Q: The target is a C_GCAxxG_C_C family protein from Eubacteriales, with this sequence: MDHTKRAQALRDVKERHYNCCQAALLPFAEEQGLDHEDICRLAAQFGAGMRRGSVCGAATGGLMALGLLGADEETAVEFQRRFRARAGAMDCRDLLEAAQKQGEEKKPHCDRVVALAVALVDELTAGKER

The starting antibody Fv, numbered sequentially along each chain, is: VH: EVQLVQSGAEVKKPGESLKISCKGSGYSVTQNVIGWVRQMPGKGLEWMGIIIFILNLARYSPSFQGQVTISADKSITTAYLQWSSLKASDTAMYYCARIIGFGNLGYWGQGTLVTVSS VL: DIVMTQTPLSSPVTLGQPASISCRSSQSVLDDAGLNHLSWLQQRPGQPPRLLIYDASDRFSGVPDRFSGSGAGTDFTLKISRVEAEDVGVYYCMQNYKRPFTFGGGTKVEIK

The two are predicted to dock like this:
């Protein structure tokens, strides 16, 4: 299963907007048999850092996916540490400011951060099957 | 290797209760979503519902809502399909299957034949 | 409910020749992100079903490359490029796009 590919496909949809939280969470929730539209509704208000530039929607979606997959607090803390280390911040506002200073447009930046969140969920859950 | 082993065949009378099982092995409990499929004698396949182990959440086809109970015991990686009062029309082969990817029935149990007759 | 219609109902085939099975859905099973939620199952006589193809065209682990899936939206095809004796059985398509998930009525493949 390629969760990153699914997340990007959702972000590429033109007729409907999937926010960063929805895109990061849906691949894992769908794999667990949860309803696509229920998850979209659940995650709807976490886009754009909870509509105020707060905690990145992709990071929120990743943490929700970890919760869904039964990850413990230690794993959730490690997710946040790795996310912050690789992305540079946790807040949507700070991430967008940094991307803008580097000349990156909003959408490519958000898609990259979604991919990071999904990859981190995969990393942190890969060893649990052994 | 992934294996799903179902409980043995059952011969029952109308009105009796029954609980059949599907025990999984060879894969992670955190990815364990088990679906149930009915095949009536000489007929095709019917999706009954699923159990999501980590949430202990069952979801049913409307045709089977209220007709059966789908449940799980996570500690022994086992899903259950249960009737409180069997009918002759419940005579069928019942399969469990492990859901993979986005709803695909990737691994199947051997089936449990349930015969309900007077 | 999405109705899945398979044709033909029976497909007698000479050993070593190709077989082609059609599945049509009453509604599109293509989601807005480009995934076709369509799978193909094989049920050999006296055996449980097994997954052959998922996402319309992806072969499941251990499935021989003589099996291929194609199609999109509402029209899908399973092809067996060279039928072998072990391919005898009933083939089902299934949609997993909208609940309740539904199966086609089956296509029986048998050797002439």
């Amino acid at each position: 299963m390629d969760h990153t590919k699914r997340a990007q496909a959702l972000r590429d949809v033109k007729e409907r907007h999937y926010n960063c939280c929805q895109a990061a969470l849906l691949p894992f929730a769908e794999e667990q048999g949860l309803d696509h539209e229920d998850i979209c509704r659940l995650a709807a208000q976490f886009g754009a850092g909870m509509r105020r530039g707060s905690v990145c929607g992709a990071a929120t979606g990743g943490l929700m996916a970890l919760g869904l997959l039964g990850a413990d607090e230690e794993t959730a803390v490690e997710f946040q540490r790795r996310f912050r280390a690789r992305a540079g911040a946790m807040d949507c506002r700070d991430l967008l400011e940094a991307a803008q200073k580097q000349g990156e447009e909003k959408k490519p930046h958000c898609d990259r951060v979604v991919a990071l969140a999904v990859a981190l969920v995969d990393e942190l859950t890969a060893g649990k099957e052994r | 290797e992934v294996q799903l082993v179902q409980s043995g065949a059952e011969v029952k009378k109308p009105g009796e209760s029954l609980k059949i099982s599907c025990k999984g092995s060879g894969y992670s409990v955190t990815q364990n979503v088990i679906g149930w499929v009915r095949q009536m004698p000489g007929k095709g396949l019917e999706w009954m519902g699923i159990i999501i182990f980590i949430l202990n959440l069952a979801r049913y086809s409307p045709s089977f809502q209220g007709q059966v109970t789908i449940s799980a015991d996570k500690s022994i990686t086992t899903a259950y399909l249960q009737w409180s009062s069997l009918k002759a029309s419940d005579t069928a082969m019942y399969y469990c299957a492990r859901i993979i990817g986005f709803g695909n029935l990737g691994y199947w149990g051997q089936g449990t034949l349930v015969t309900v007759s007077s | 409910d999405i109705v899945m219609t398979q044709t033909p109902l029976s497909s007698p085939v000479t050993l070593g020749q190709p077989a082609s099975i059609s599945c049509r859905s009453s509604q599109s099973v293509l989601d807005d992100a480009g995934l076709n939620h369509l799978s193909w199952l094989q049920q050999r006589p006296g055996q449980p079903p097994r997954l052959l193809i998922y996402d319309a065209s992806d072969r499941f682990s251990g499935v021989p490359d003589r099996f291929s899936g194609s199609g999109a939206g509402t029209d899908f095809t399973l092809k067996i490029s060279r039928v072998e004796a072990e391919d005898v059985g009933v083939y089902y398509c299934m949609q997993n796009y909208k609940r309740p998930f539904t199966f086609g009525g089956g296509t029986k493949v048998e050797i002439k």

A: All structures and binding effects described here are computed predictions, not laboratory measurements.

Q: What does the first trial, heavy G101->R / light D31->S, do?

A: It ranks far worse than the start, with no reliable pose. Light D31 can no longer form its salt bridge to target R6, and arginine may crowd the space beside target M1 and E31. Either mutation could be responsible.

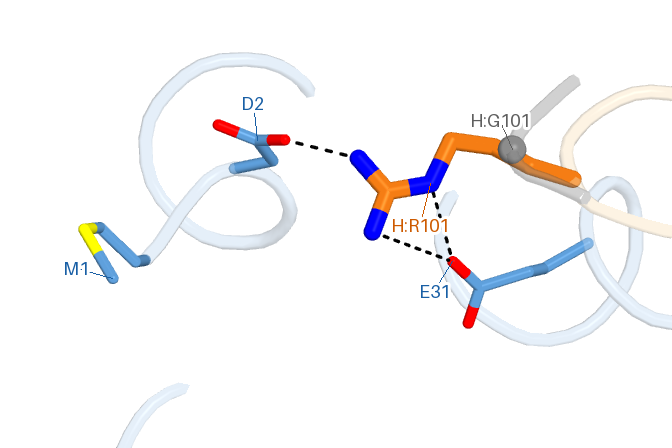
Heavy G101->R is shown with the old residue gray, the new one orange, and target M1, D2 and E31 blue. The close-ups each come from a single predicted structure, whose polar contacts are dashed; the discussion ignores those that don't recur across predictions.

Q: What about heavy V29->S / Q31->R?

A: This outperforms the start in silico and becomes the baseline. Heavy Q31 only rests against target E129, whereas arginine forms a salt bridge with it, lies against target L69 and T125, and hydrogen-bonds to the latter's backbone. Its length and charge probably help, though heavy position 29, which has no steady contact either way, could contribute indirectly.

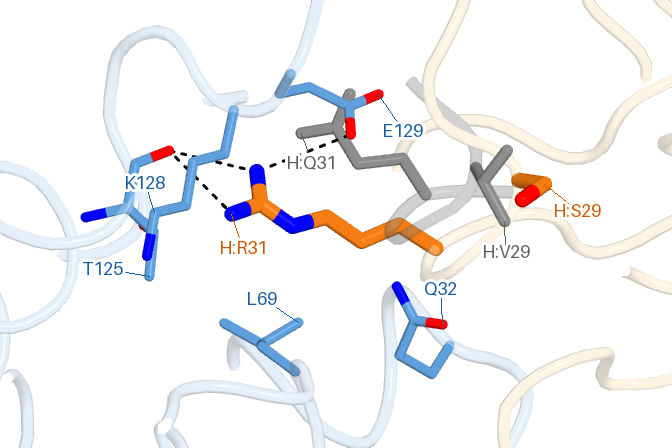
Heavy Q31->R and V29->S appear with target L69, T125 and E129.

Q: And heavy Y27->F / F102->S?

A: It ranks better, so both mutations carry forward. Heavy position 27 stays at the fringe, near target R130. Serine gives up the ring's packing against target M1, R6, P27, E30 and E31, while heavy R31 gains a hydrogen bond to the backbone of target L69 and heavy I52 meets target G33. Losing bulk may let the other loops settle, but neither mutation is isolated.

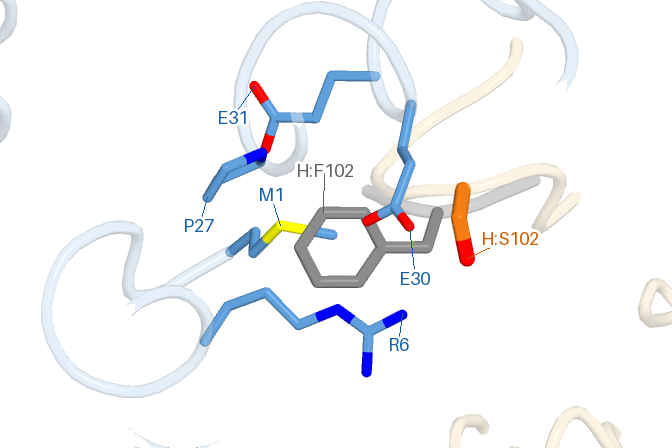
Heavy F102->S is drawn beside target M1, R6, P27, E30 and E31.

Q: How does heavy R31->I / light D31->W fare?

A: It underperforms the baseline badly in silico, and no dependable pose emerges. Isoleucine cannot replace arginine's side-chain hydrogen bonds to the backbone of target L69 and T125, and tryptophan offers target R6 no negative charge.

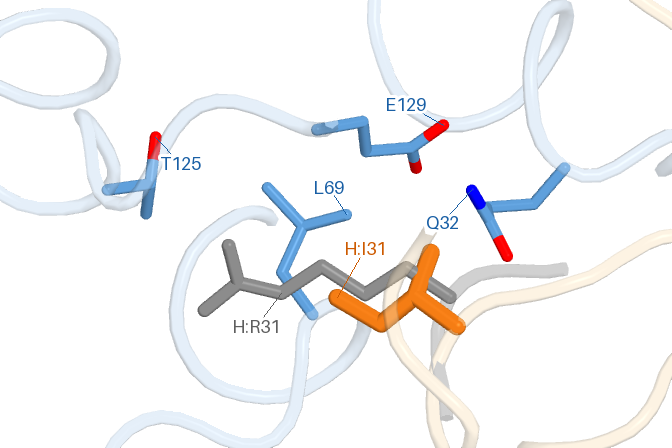
Heavy R31->I is laid onto the earlier pose, near target L69, T125 and E129.

Q: What happens with heavy G26->T / I50->L?

A: The pair ranks worse. Threonine only grazes target R130, as glycine does, and leucine loses a faint contact with target G33. Heavy S28 also stops packing against target E129, and heavy R31 against target T125, which suggests a shift in heavy CDR1.

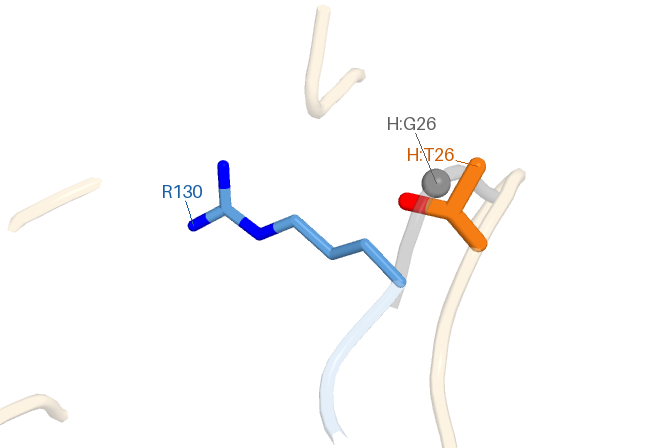
Heavy G26->T is shown near target R130, with the old binder laid onto the new pose.

Q: And heavy G26->P / light H37->T?

A: This ranks far worse and cannot be placed with confidence. The original residues merely brush target R130 and R6, respectively, so contacts do not explain it. Proline may restrict a backbone that needs glycine's freedom, or light H37 may support its own loop.

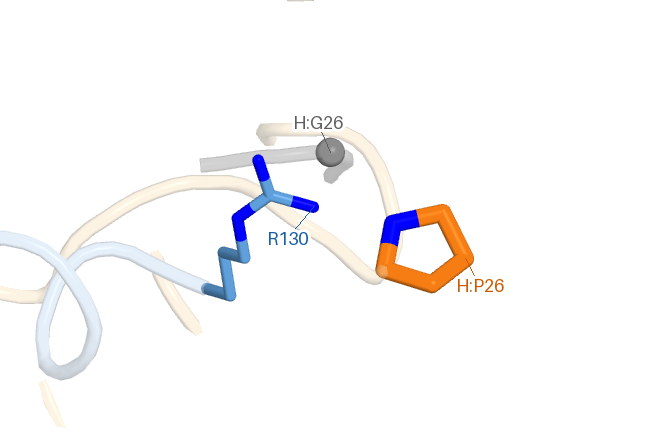
Heavy G26->P appears beside target R130.

Q: What comes of heavy F27->Y / R31->H?

A: In silico it underperforms by a wide margin, leaving the pose uncertain. Tyrosine at heavy position 27 is tolerated in earlier designs, so suspicion falls on histidine. Shorter and mostly neutral, it is a poor substitute for an arginine reaching the backbone of target L69 and T125.

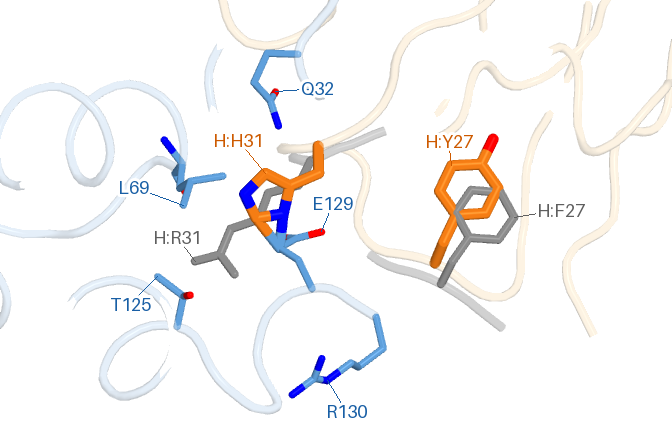
Heavy R31->H and F27->Y are drawn with target L69, T125, E129 and R130.

Q: What does heavy R31->T do alone?

A: It ranks far worse. Threonine still touches target L69 and makes backbone-mediated hydrogen bonds with target Q32 and E129, but the bonds to target L69 and T125 disappear. So does a salt bridge between heavy R98 and target E129. This single mutation shows that the arginine matters, probably through its reach and charge.

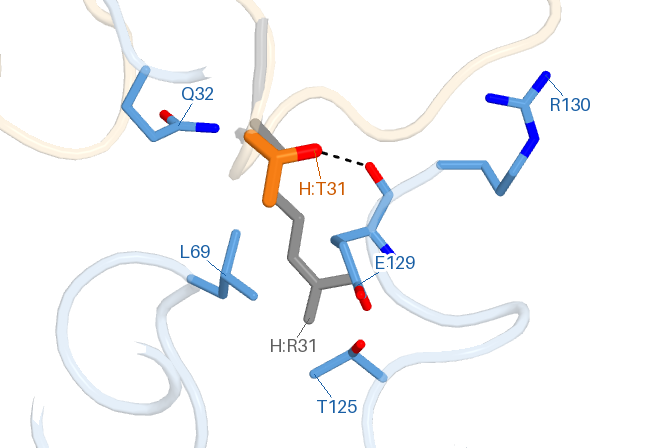
Heavy R31->T is shown among target Q32, L69, T125 and E129.

Q: How about heavy G26->T / S102->N?

A: It underperforms the baseline in silico. Asparagine gains packing against target M1, but heavy R31 no longer packs against target T125. That loss also accompanies the earlier heavy G26->T, hinting that threonine disturbs the loop.

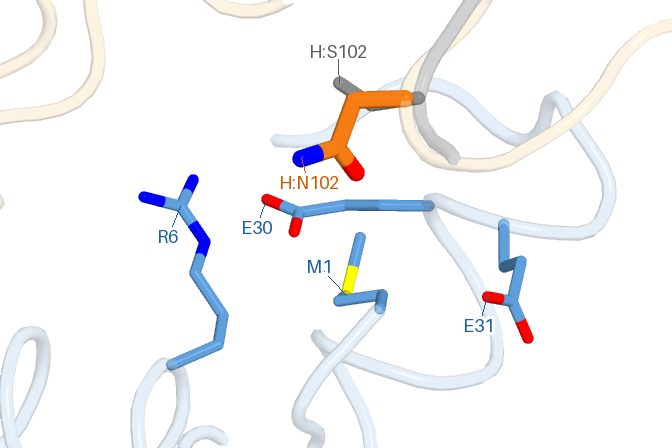
Heavy S102->N appears with target M1, R6, E30 and E31.

Q: And heavy F27->H / light D32->N?

A: This variant ranks worse. Light N32 keeps the hydrogen bond to target Y18 but loses contact with target V13, while heavy H27 stays peripheral. Heavy R31 lets go of target T125, and heavy R98 loses its salt bridge to target E129, so the cost could come from either chain.

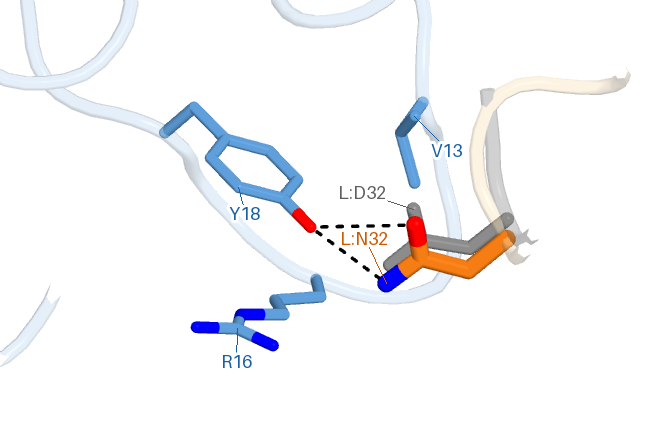
Light D32->N is drawn near target V13, R16 and Y18.

Q: What is the result of heavy R31->G / light L35->F?

A: It ranks far worse, without a trustworthy pose. Glycine removes the whole side chain that engages target L69 and T125. Light L35 only skims target R6, and the effect of a ring there cannot be separated out.

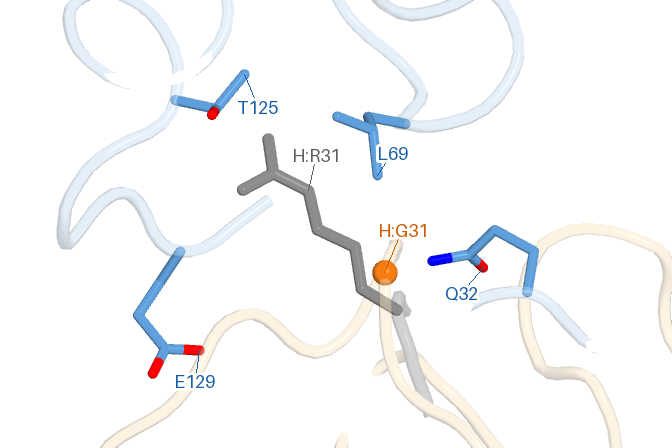
Heavy R31->G is shown with target Q32, L69, T125 and E129.

Q: And heavy R31->N / light D31->M?

A: The variant severely underperforms in silico, and its placement is unresolved. Asparagine can donate hydrogen bonds but is probably too short to reach the backbone of target L69 and T125. Neutral methionine cannot form the salt bridge with target R6.

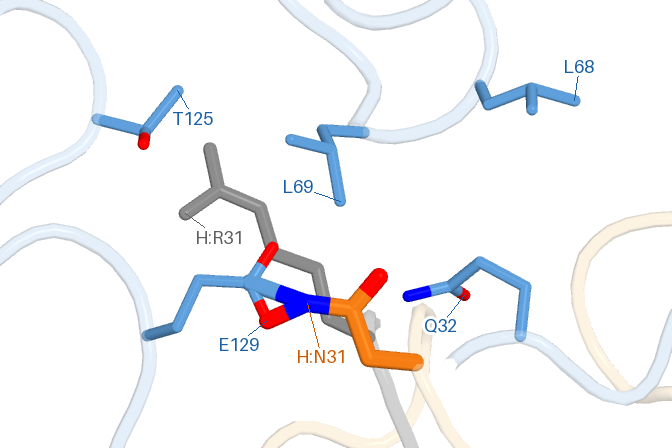
Heavy R31->N appears beside target L68, L69, T125 and E129.

Q: What does heavy S102->I do?

A: It outperforms the baseline in silico and takes its place. Serine hardly reaches target M1 and E30, whereas isoleucine packs against both and against target R6. Heavy S28 gains a hydrogen bond to target E129, although heavy R98 loses its salt bridge there. A medium-sized hydrophobic group plausibly fits the methionine and the carbon stems of the charged residues without phenylalanine's bulk.

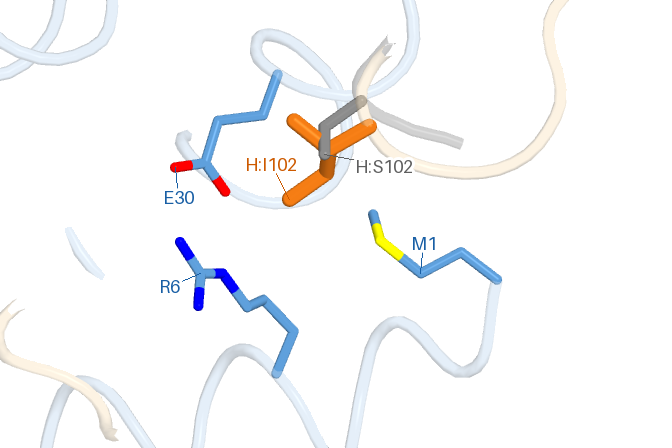
Heavy S102->I is drawn with target M1, R6 and E30.

Q: How does heavy V33->N / G101->E compare?

A: It ranks far worse. Asparagine trades valine's packing against target Q32 for a hydrogen bond to its backbone. Glutamate touches target M1 but puts a negative charge near target E31, and heavy R31 loses its hold on target T125. Repulsion is a likely contributor.

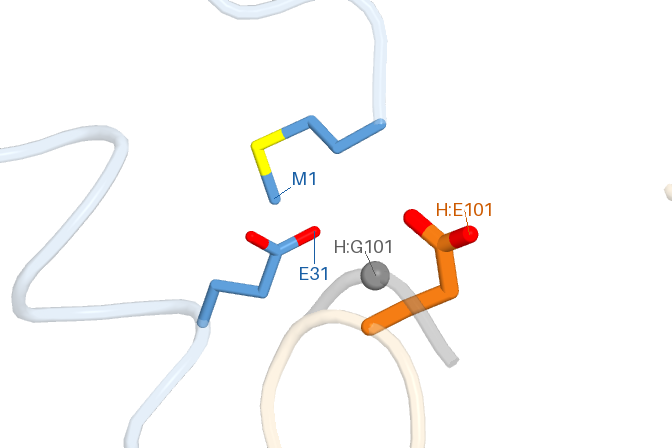
Heavy G101->E is shown beside target M1 and E31.

Q: What about heavy S28->G?

A: It ranks about level, and the baseline stays. Serine's hydrogen bond and packing with target E129 go, but the backbone of heavy S29 bonds to that residue instead, which may compensate.

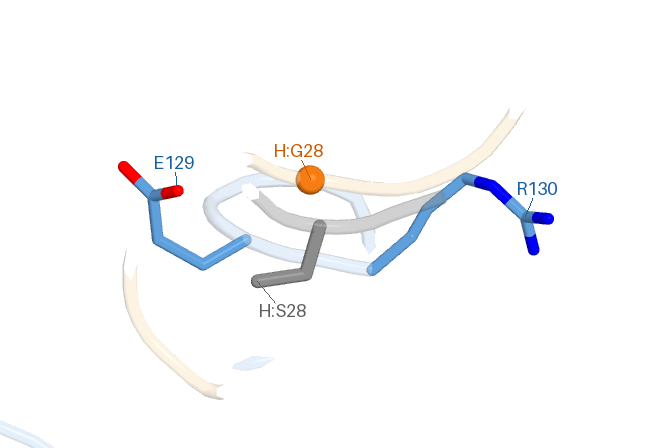
Heavy S28->G appears near target E129 and R130.

Q: And light D31->W / D32->Y?

A: Together they underperform sharply in silico. Tryptophan swaps the salt bridge to target R6 for contact with target H36. Tyrosine leaves target V13 and Y18, hydrogen-bonds to target R6 and E30, and lies against target A9 and L10. Meanwhile heavy S28 and R31 lose contacts with target E129, so the rings seem to win new contacts at the expense of more useful ones.

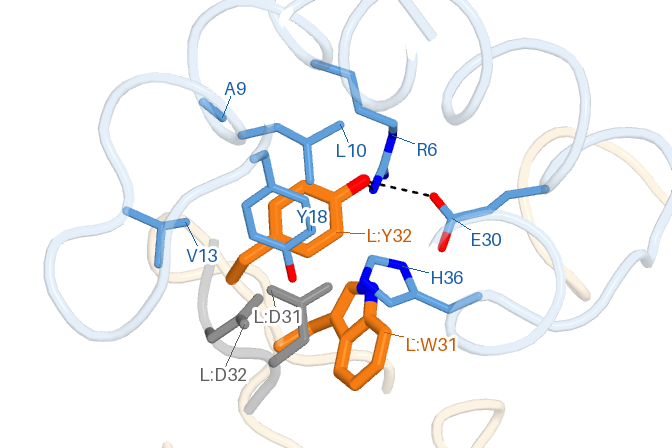
Light D31->W and D32->Y are drawn with target R6, Y18, E30 and H36.

Q: What happens with heavy S28->G / R59->Y?

A: The ranking is essentially unchanged, so neither mutation is kept. Glycine again gives up the hydrogen bond to target E129. Tyrosine, like arginine, only grazes the target loop around G33 and D35, suggesting that little depends on heavy position 59.

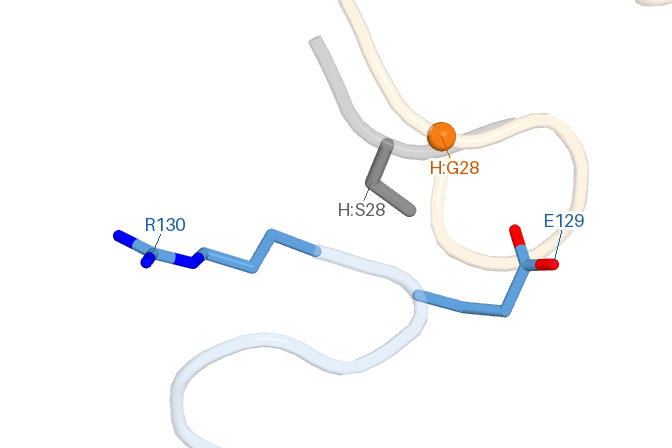
Heavy S28->G is shown with target E129 and R130.

Q: Which design is best overall?

A: The one carrying heavy Y27->F / V29->S / Q31->R / F102->I, which ranks far better than the start and has a confidently predicted interface: VH: EVQLVQSGAEVKKPGESLKISCKGSGFSSTRNVIGWVRQMPGKGLEWMGIIIFILNLARYSPSFQGQVTISADKSITTAYLQWSSLKASDTAMYYCARIIGIGNLGYWGQGTLVTVSS VL: DIVMTQTPLSSPVTLGQPASISCRSSQSVLDDAGLNHLSWLQQRPGQPPRLLIYDASDRFSGVPDRFSGSGAGTDFTLKISRVEAEDVGVYYCMQNYKRPFTFGGGTKVEIK

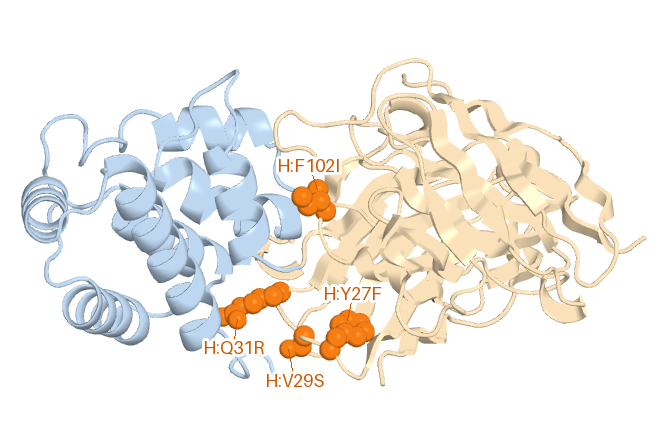
The final complex shows the target in pale blue, the binder in pale orange, and side chains that differ from the start as orange spheres.

Q: What does this target want from a binder?

A: The predictions favor a long, positive arginine at heavy position 31, pairing with target E129 and bonding to the backbone of target L69 and T125. They also favor a medium-sized hydrophobic residue at heavy position 102, against target M1, R6 and E30. The best design keeps light D31 paired with target R6 and light D32 bonded to target Y18, while nonpolar heavy V33, I52, I54 and L55 cover target Q32 to L34, L68 and L69.

Heavy positions 28 and 59 tolerate the changes tried. The clearest thing to avoid is replacing heavy R31. On the weaker evidence of paired mutations, the predictions also disfavor removing either light aspartate or replacing heavy G26 or G101, particularly with a negative charge beside target E31.